# Tuning a minibinder against a glyoxalase-family protein

The target was a glyoxalase/bleomycin resistance/extradiol dioxygenase family protein from Alphaproteobacteria, possibly one domain of it.

Target sequence: MSWSQATPELPVRDVRGAQEHYRDQLGFGIAWHNEAERIGAVRREECILFLREVDDGRPPANVWIFVEDVDAVHRDAAQRGADIEEDPADKPWGLRQFTVRDAYGNRLNIHHDL

Starting 86-residue minibinder: GRKVKTEEDADELMEELVKKSPDEFLEIIEEYGDDEDKLIEKLNELAEKHGYSGDAFDQVKEVAEENGIEFPAQDLKSYYLFLRSL

Folding the sequences together gives this model.
Amino acid sequence: MSWSQATPELPVRDVRGAQEHYRDQLGFGIAWHNEAERIGAVRREECILFLREVDDGRPPANVWIFVEDVDAVHRDAAQRGADIEEDPADKPWGLRQFTVRDAYGNRLNIHHDL
Amino acid sequence: GRKVKTEEDADELMEELVKKSPDEFLEIIEEYGDDEDKLIEKLNELAEKHGYSGDAFDQVKEVAEENGIEFPAQDLKSYYLFLRSL
Repeated sequence: MSWSQATPELPVRDVRGAQEHYRDQLGFGIAWHNEAERIGAVRREECILFLREVDDGRPPANVWIFVEDVDAVHRDAAQRGADIEEDPADKPWGLRQFTVRDAYGNRLNIHHDL
Repeated sequence: GRKVKTEEDADELMEELVKKSPDEFLEIIEEYGDDEDKLIEKLNELAEKHGYSGDAFDQVKEVAEENGIEFPAQDLKSYYLFLRSL
């Protein structure tokens, strides 16, 4: 028996603006958009994120995303002008990690094992 | 046959295929997903069975590109699964 990767839903204020933000600052591709359901998807390789439009002040999400090369992902995000909240560092919990924040307050903790 | 000119049109087509021919839609995506030209050809055949023009998925691709959306089979499958969940 095996489990699949989870697909988180991140709260955003508008789906199309969020998809453009993820494309431009974080290098995601825009996968699809459904206006009636107020949701869209972005994808980078095997990482799929849903972006759910909410009106209700829902707290931002905080997600951990494994990548093979944290420093390469960080360089790309920095070159795109992403909001780097924490620079790459080796953490006491056994990960090399940096944190980027999207325009809606969601945090993506990008990491791999030490 | 019916044409696809907007994102709303593309969603209507995909929603109709998910609702009326879900197994064939998924089979085409899975079987031809590595060959975009063949994938579009087979999806056009399916769409034509539902009253769309024989180039409906060429039009879907054009609309997607105008809106910054790539057209890989993985994203089409992801959207199929989302629509099935509704």

The site lay mostly on target strands, around I30 to N34, I39 and R43, with R16 and E37 on helices. Binder helix 5 ran across it: Q74 and D75 met target R43, S78 and Y79 hydrogen-bonded to target W32 and N34 respectively, and F82 rested against W32 and its neighbours. Binder E7 paired with target R16, and the binder's loop residue I69 touched target I30.

All structures and binding effects here were computed, not measured in a lab.

## Round 1: D75N and F82E

This pair was predicted to diminish binding. In helix 5, D75 had formed a salt bridge with target R43, while F82 had nestled among target W32, N34, E37 and I39. The variant had no reliable pose. Neutralizing the aspartate could have cost the bridge, and glutamate near greasy side chains and another acid was chemically awkward, but the effects could not be separated.

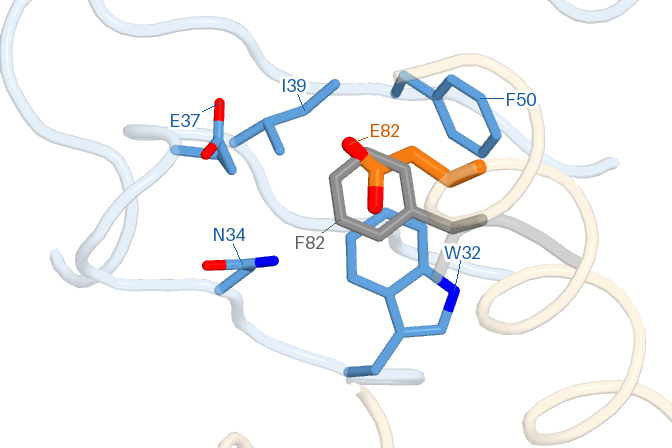
F82E beside target W32, N34, E37, I39 and F50, with the old side chain gray, the new one orange and the target's residues blue. Dashes in these pictures mark polar contacts in a single prediction; some don't hold up in repeat predictions, and the text doesn't count them.

## Round 2: D75H and L86R

The variant ranked worse than the starting design. Histidine lacked the negative charge that D75 had offered target R43. Arginine might have complemented target E37, which the terminal L86 had leaned on, but no dependable placement emerged to support that idea.

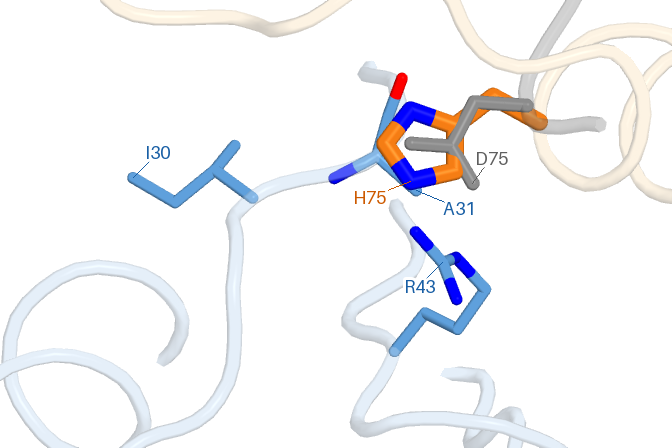
D75H with target I30, A31 and R43.

## Round 3: Q74Y and Y79F

The predicted effect was negative. Q74 had lain against target R43, and Y79 had covered target W32 while hydrogen-bonding to N34. Phenylalanine kept the ring but removed the hydroxyl, and tyrosine added bulk at 74. Either might explain why this complex could not be modelled with confidence.

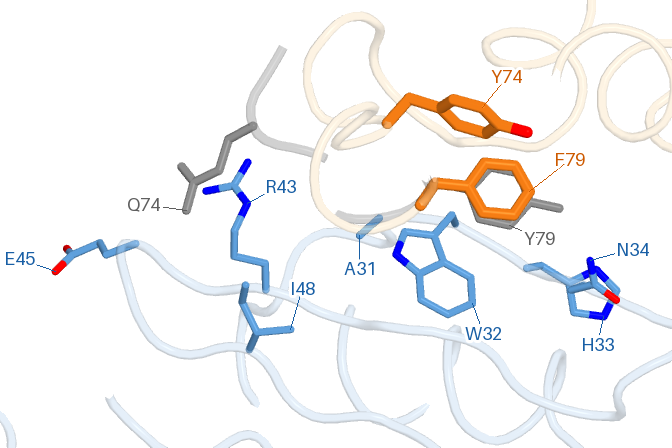
Q74Y and Y79F laid onto the earlier design's pose, near target W32, N34 and R43.

## Round 4: E15Y and D75R

Together these ranked far worse. E15, in binder helix 1, had only grazed target N34. Arginine at 75 reversed the charge facing target R43, plausibly turning attraction into repulsion. The pose was again uncertain, and a contribution from the tyrosine could not be excluded.

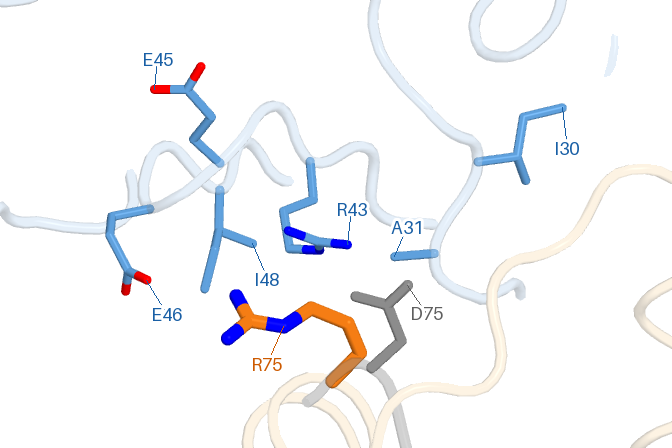
D75R with target A31, R43, E45 and E46.

## Round 5: I69M and Q74E

These mutations were predicted to boost binding. Where I69 had reached only target I30, the longer, flexible methionine extended to A31 and W32 as well. E74 lay against target R43 as glutamine had, and its charge may have helped, although no salt bridge appeared. The credit could not be divided, and both entered the working design.

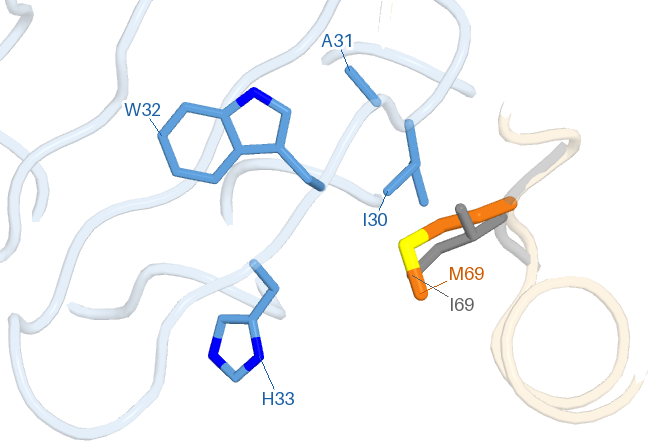
I69M with target I30, A31, W32 and H33.

## Round 6: S78D

On its own, S78D ranked worse than the working design. The helix 5 serine's hydrogen bond to target W32 gave way to a salt bridge with R43, and binder Y79 stopped packing against target N34. Since R43 already had an acidic partner, another probably did not repay those losses.

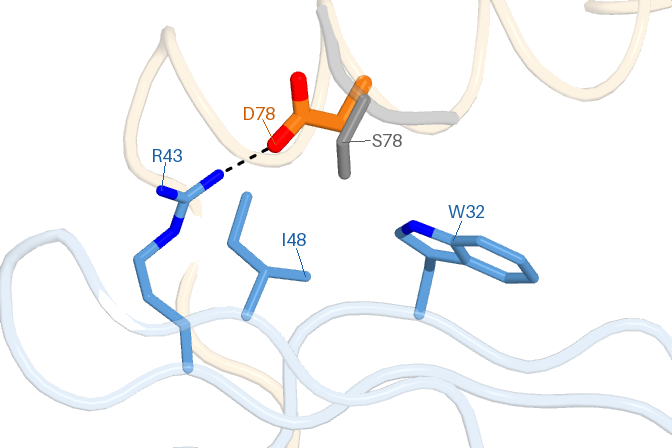
S78D with target W32, R43 and I48.

## Round 7: G68T and F82L

Here the predicted effect was negative. Loop position 68 stayed marginal to the interface. Leucine at 82 held on to target W32 and I39 but lost N34 and E37, suggesting that it covered the patch less well than a ring. Binder E70 gained bonds to target I30 and R43, and S78 reached target F50, evidently without compensating. Threonine might also have strained a loop that needed glycine's flexibility.

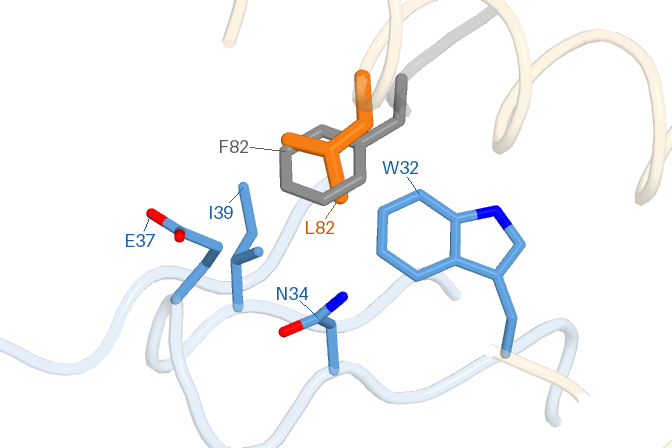
F82L with target W32, N34, E37 and I39.

## Round 8: D11E

This substitution in helix 1 was predicted to diminish binding. D11 had merely brushed target H33, whereas the longer glutamate hydrogen-bonded to it, and binder E15 bonded to target N34. However, binder M69 lost target A31 and W32, and Y79 lost its packing on target N34. The polar gains seemed to come at the expense of a close fit elsewhere.

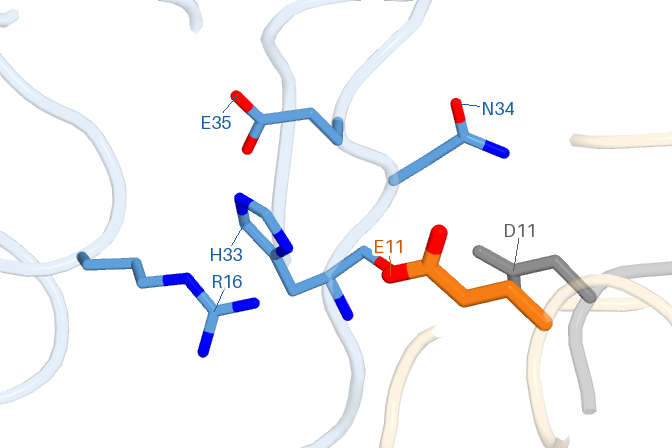
D11E with target R16, H33, N34 and E35.

## Round 9: M69V and L86A

Shortening both side chains gave a strongly negative predicted effect. Valine touched only target I30, giving up methionine's reach to A31 and W32, and alanine had no lasting contact where leucine had met target E37. Less buried surface was the likely cause, though each mutation's share was unknown.

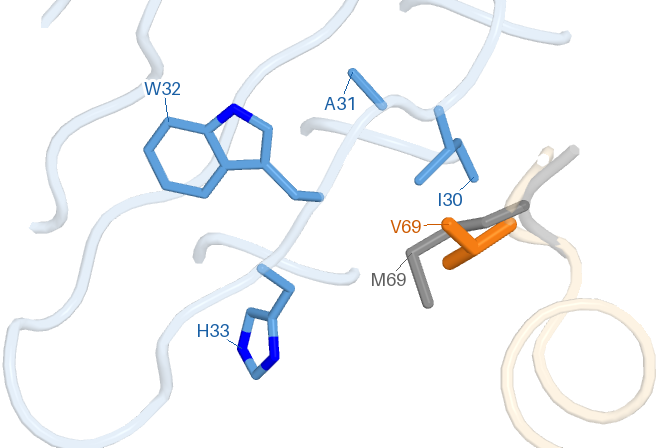
M69V with target I30, A31, W32 and H33.

## Round 10: E70L

Leucine at this loop position ranked worse. Like the glutamate, it scarcely met target I30, and binder M69 slipped off target A31. The contacts did not clearly explain the result.

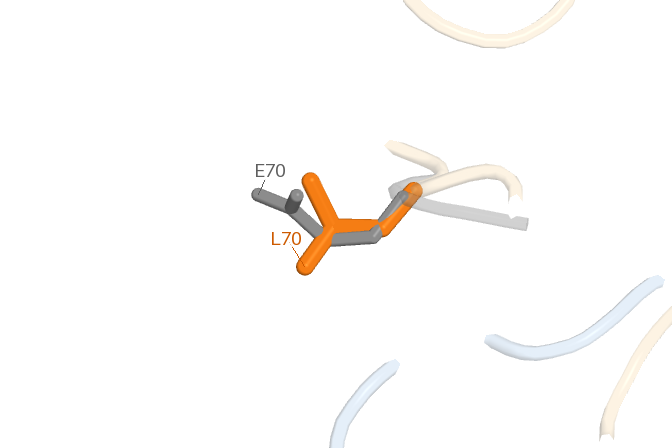
E70L, with no target residue close enough to be drawn.

## Round 11: G68E and F82N

The pair was predicted to diminish binding sharply, and no trustworthy pose remained. A small polar asparagine was probably a poor substitute for F82 against target W32 and I39. Replacing G68, which had only skimmed target I30, could also have disturbed the loop.

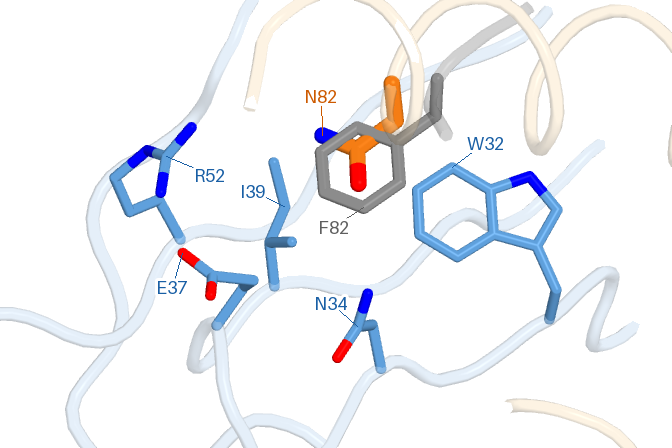
F82N with target W32, N34, E37, I39 and R52.

## Round 12: E7V and D11E

This helix 1 combination ranked worse. Valine gave up E7's salt bridge to target R16. E11 bonded to and packed against target H33, and binder E15 again bonded to target N34. As in round 8, binder M69 withdrew from target A31 and W32, strengthening the suspicion that glutamate at 11 disrupted that packing.

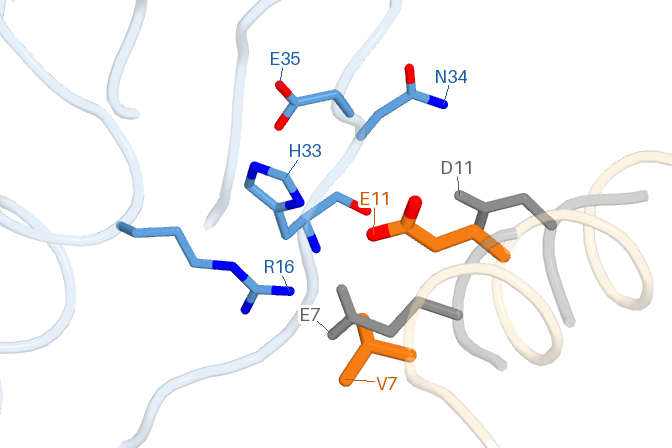
D11E and E7V with target R16, H33, N34 and E35.

## Round 13: P72S

The predicted effect of P72S was positive. Proline, in the loop before helix 5, had hardly touched target R43, but serine hydrogen-bonded to it. Binder E70 also settled against target G29 and I30, making a backbone-to-backbone hydrogen bond with I30. Removing proline's rigid ring may have let the loop lie along the strand. Binder M69 lost target A31, so that contact was apparently dispensable. S72 joined the working design.

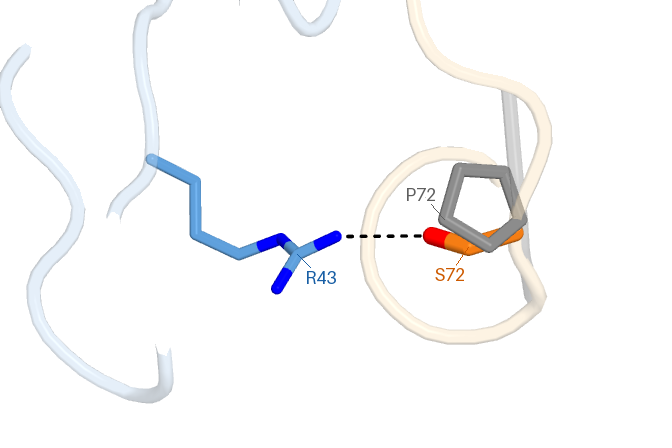
P72S with target R43.

## Round 14: E74D and S78Y

This variant ranked far worse. The shorter aspartate almost lost touch with target R43, and tyrosine exchanged serine's hydrogen bond to target W32 for contact with I48. Binder E70 gained a salt bridge to target R43 but stopped packing on I30. As in round 6, replacing S78 removed the W32 bond, a plausible part of the penalty.

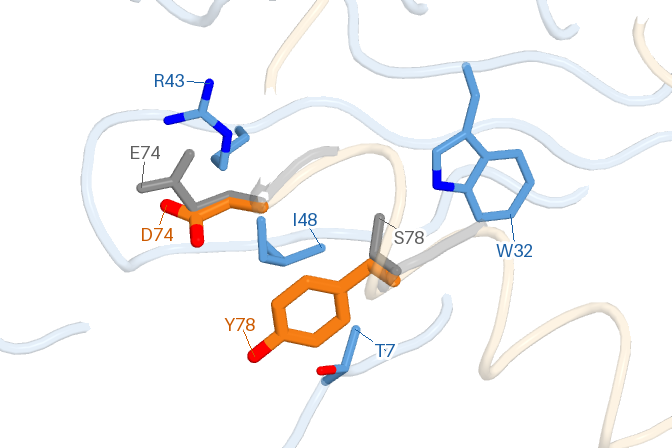
S78Y and E74D with target T7, W32, R43 and I48.

## Round 15: D11N and D58E

These changes were predicted to boost binding. Unlike D11, asparagine hydrogen-bonded to the backbone of target H33, perhaps because its amide could donate a bond without adding length. Binder E7 also engaged target H33, and E15 bonded to target N34, although E70 and F82 lost packing on target I30 and N34 respectively.

Position 58, in helix 4, had no stable target contact either way. That made N11 the likelier contributor, but it was never tested alone. Both were carried forward.

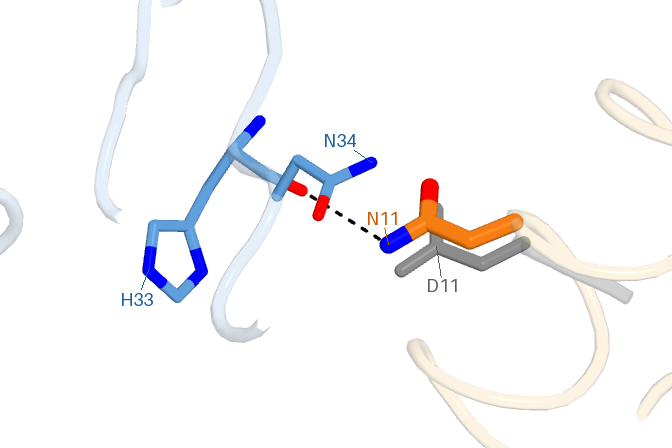
D11N with target H33 and N34.

## Round 16: N11F and E74Q

The predicted effect was negative. Phenylalanine lay against target W32 and H33 but lost asparagine's backbone bond, and binder E7 and E15 lost their links to target H33 and N34. Glutamine at 74 hydrogen-bonded to target R43 and E46, and binder E70 and F82 recovered their packing. Those gains apparently did not offset losing the helix 1 network, the charge at 74, or both.

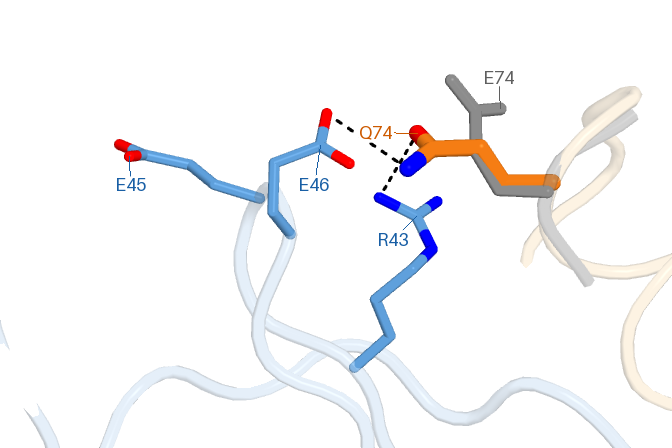
E74Q with target R43, E45 and E46.

## The final design

The best design came from round 15 and carried D11N, D58E, I69M, P72S and Q74E. It ranked far better than the start, with a confidently predicted interface.

Final sequence: GRKVKTEEDANELMEELVKKSPDEFLEIIEEYGDDEDKLIEKLNELAEKHGYSGDAFEQVKEVAEENGMEFSAEDLKSYYLFLRSL

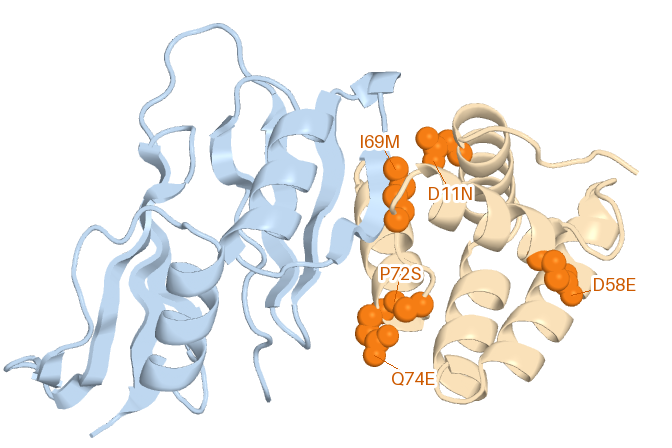
The whole final complex, with the target pale blue, the binder pale orange and side chains that differ from the start as orange spheres.

## What this target wants from a binder

The predictions favored nonpolar coverage around target W32: a long, flexible methionine at binder position 69, and aromatic Y79 and F82 in helix 5. A small serine at 78 supplied a hydrogen bond to W32, while L86 covered target E37. Around target R43, they favored acidic D75, E74 and E70, plus serine at 72, with the binder's loop backbone bonded to target I30. In helix 1, the preferred set was polar: E7 for target R16, N11 for the target H33 backbone and E15 for target N34.

The clearest things to avoid were S78D, D11E and E70L, each unfavorable alone in the predictions. Variants that replaced D75, F82 or G68, or shortened M69, also ranked worse, although each carried a second mutation. An added salt bridge or hydrogen bond was no guarantee of better predicted binding, particularly when existing packing was lost.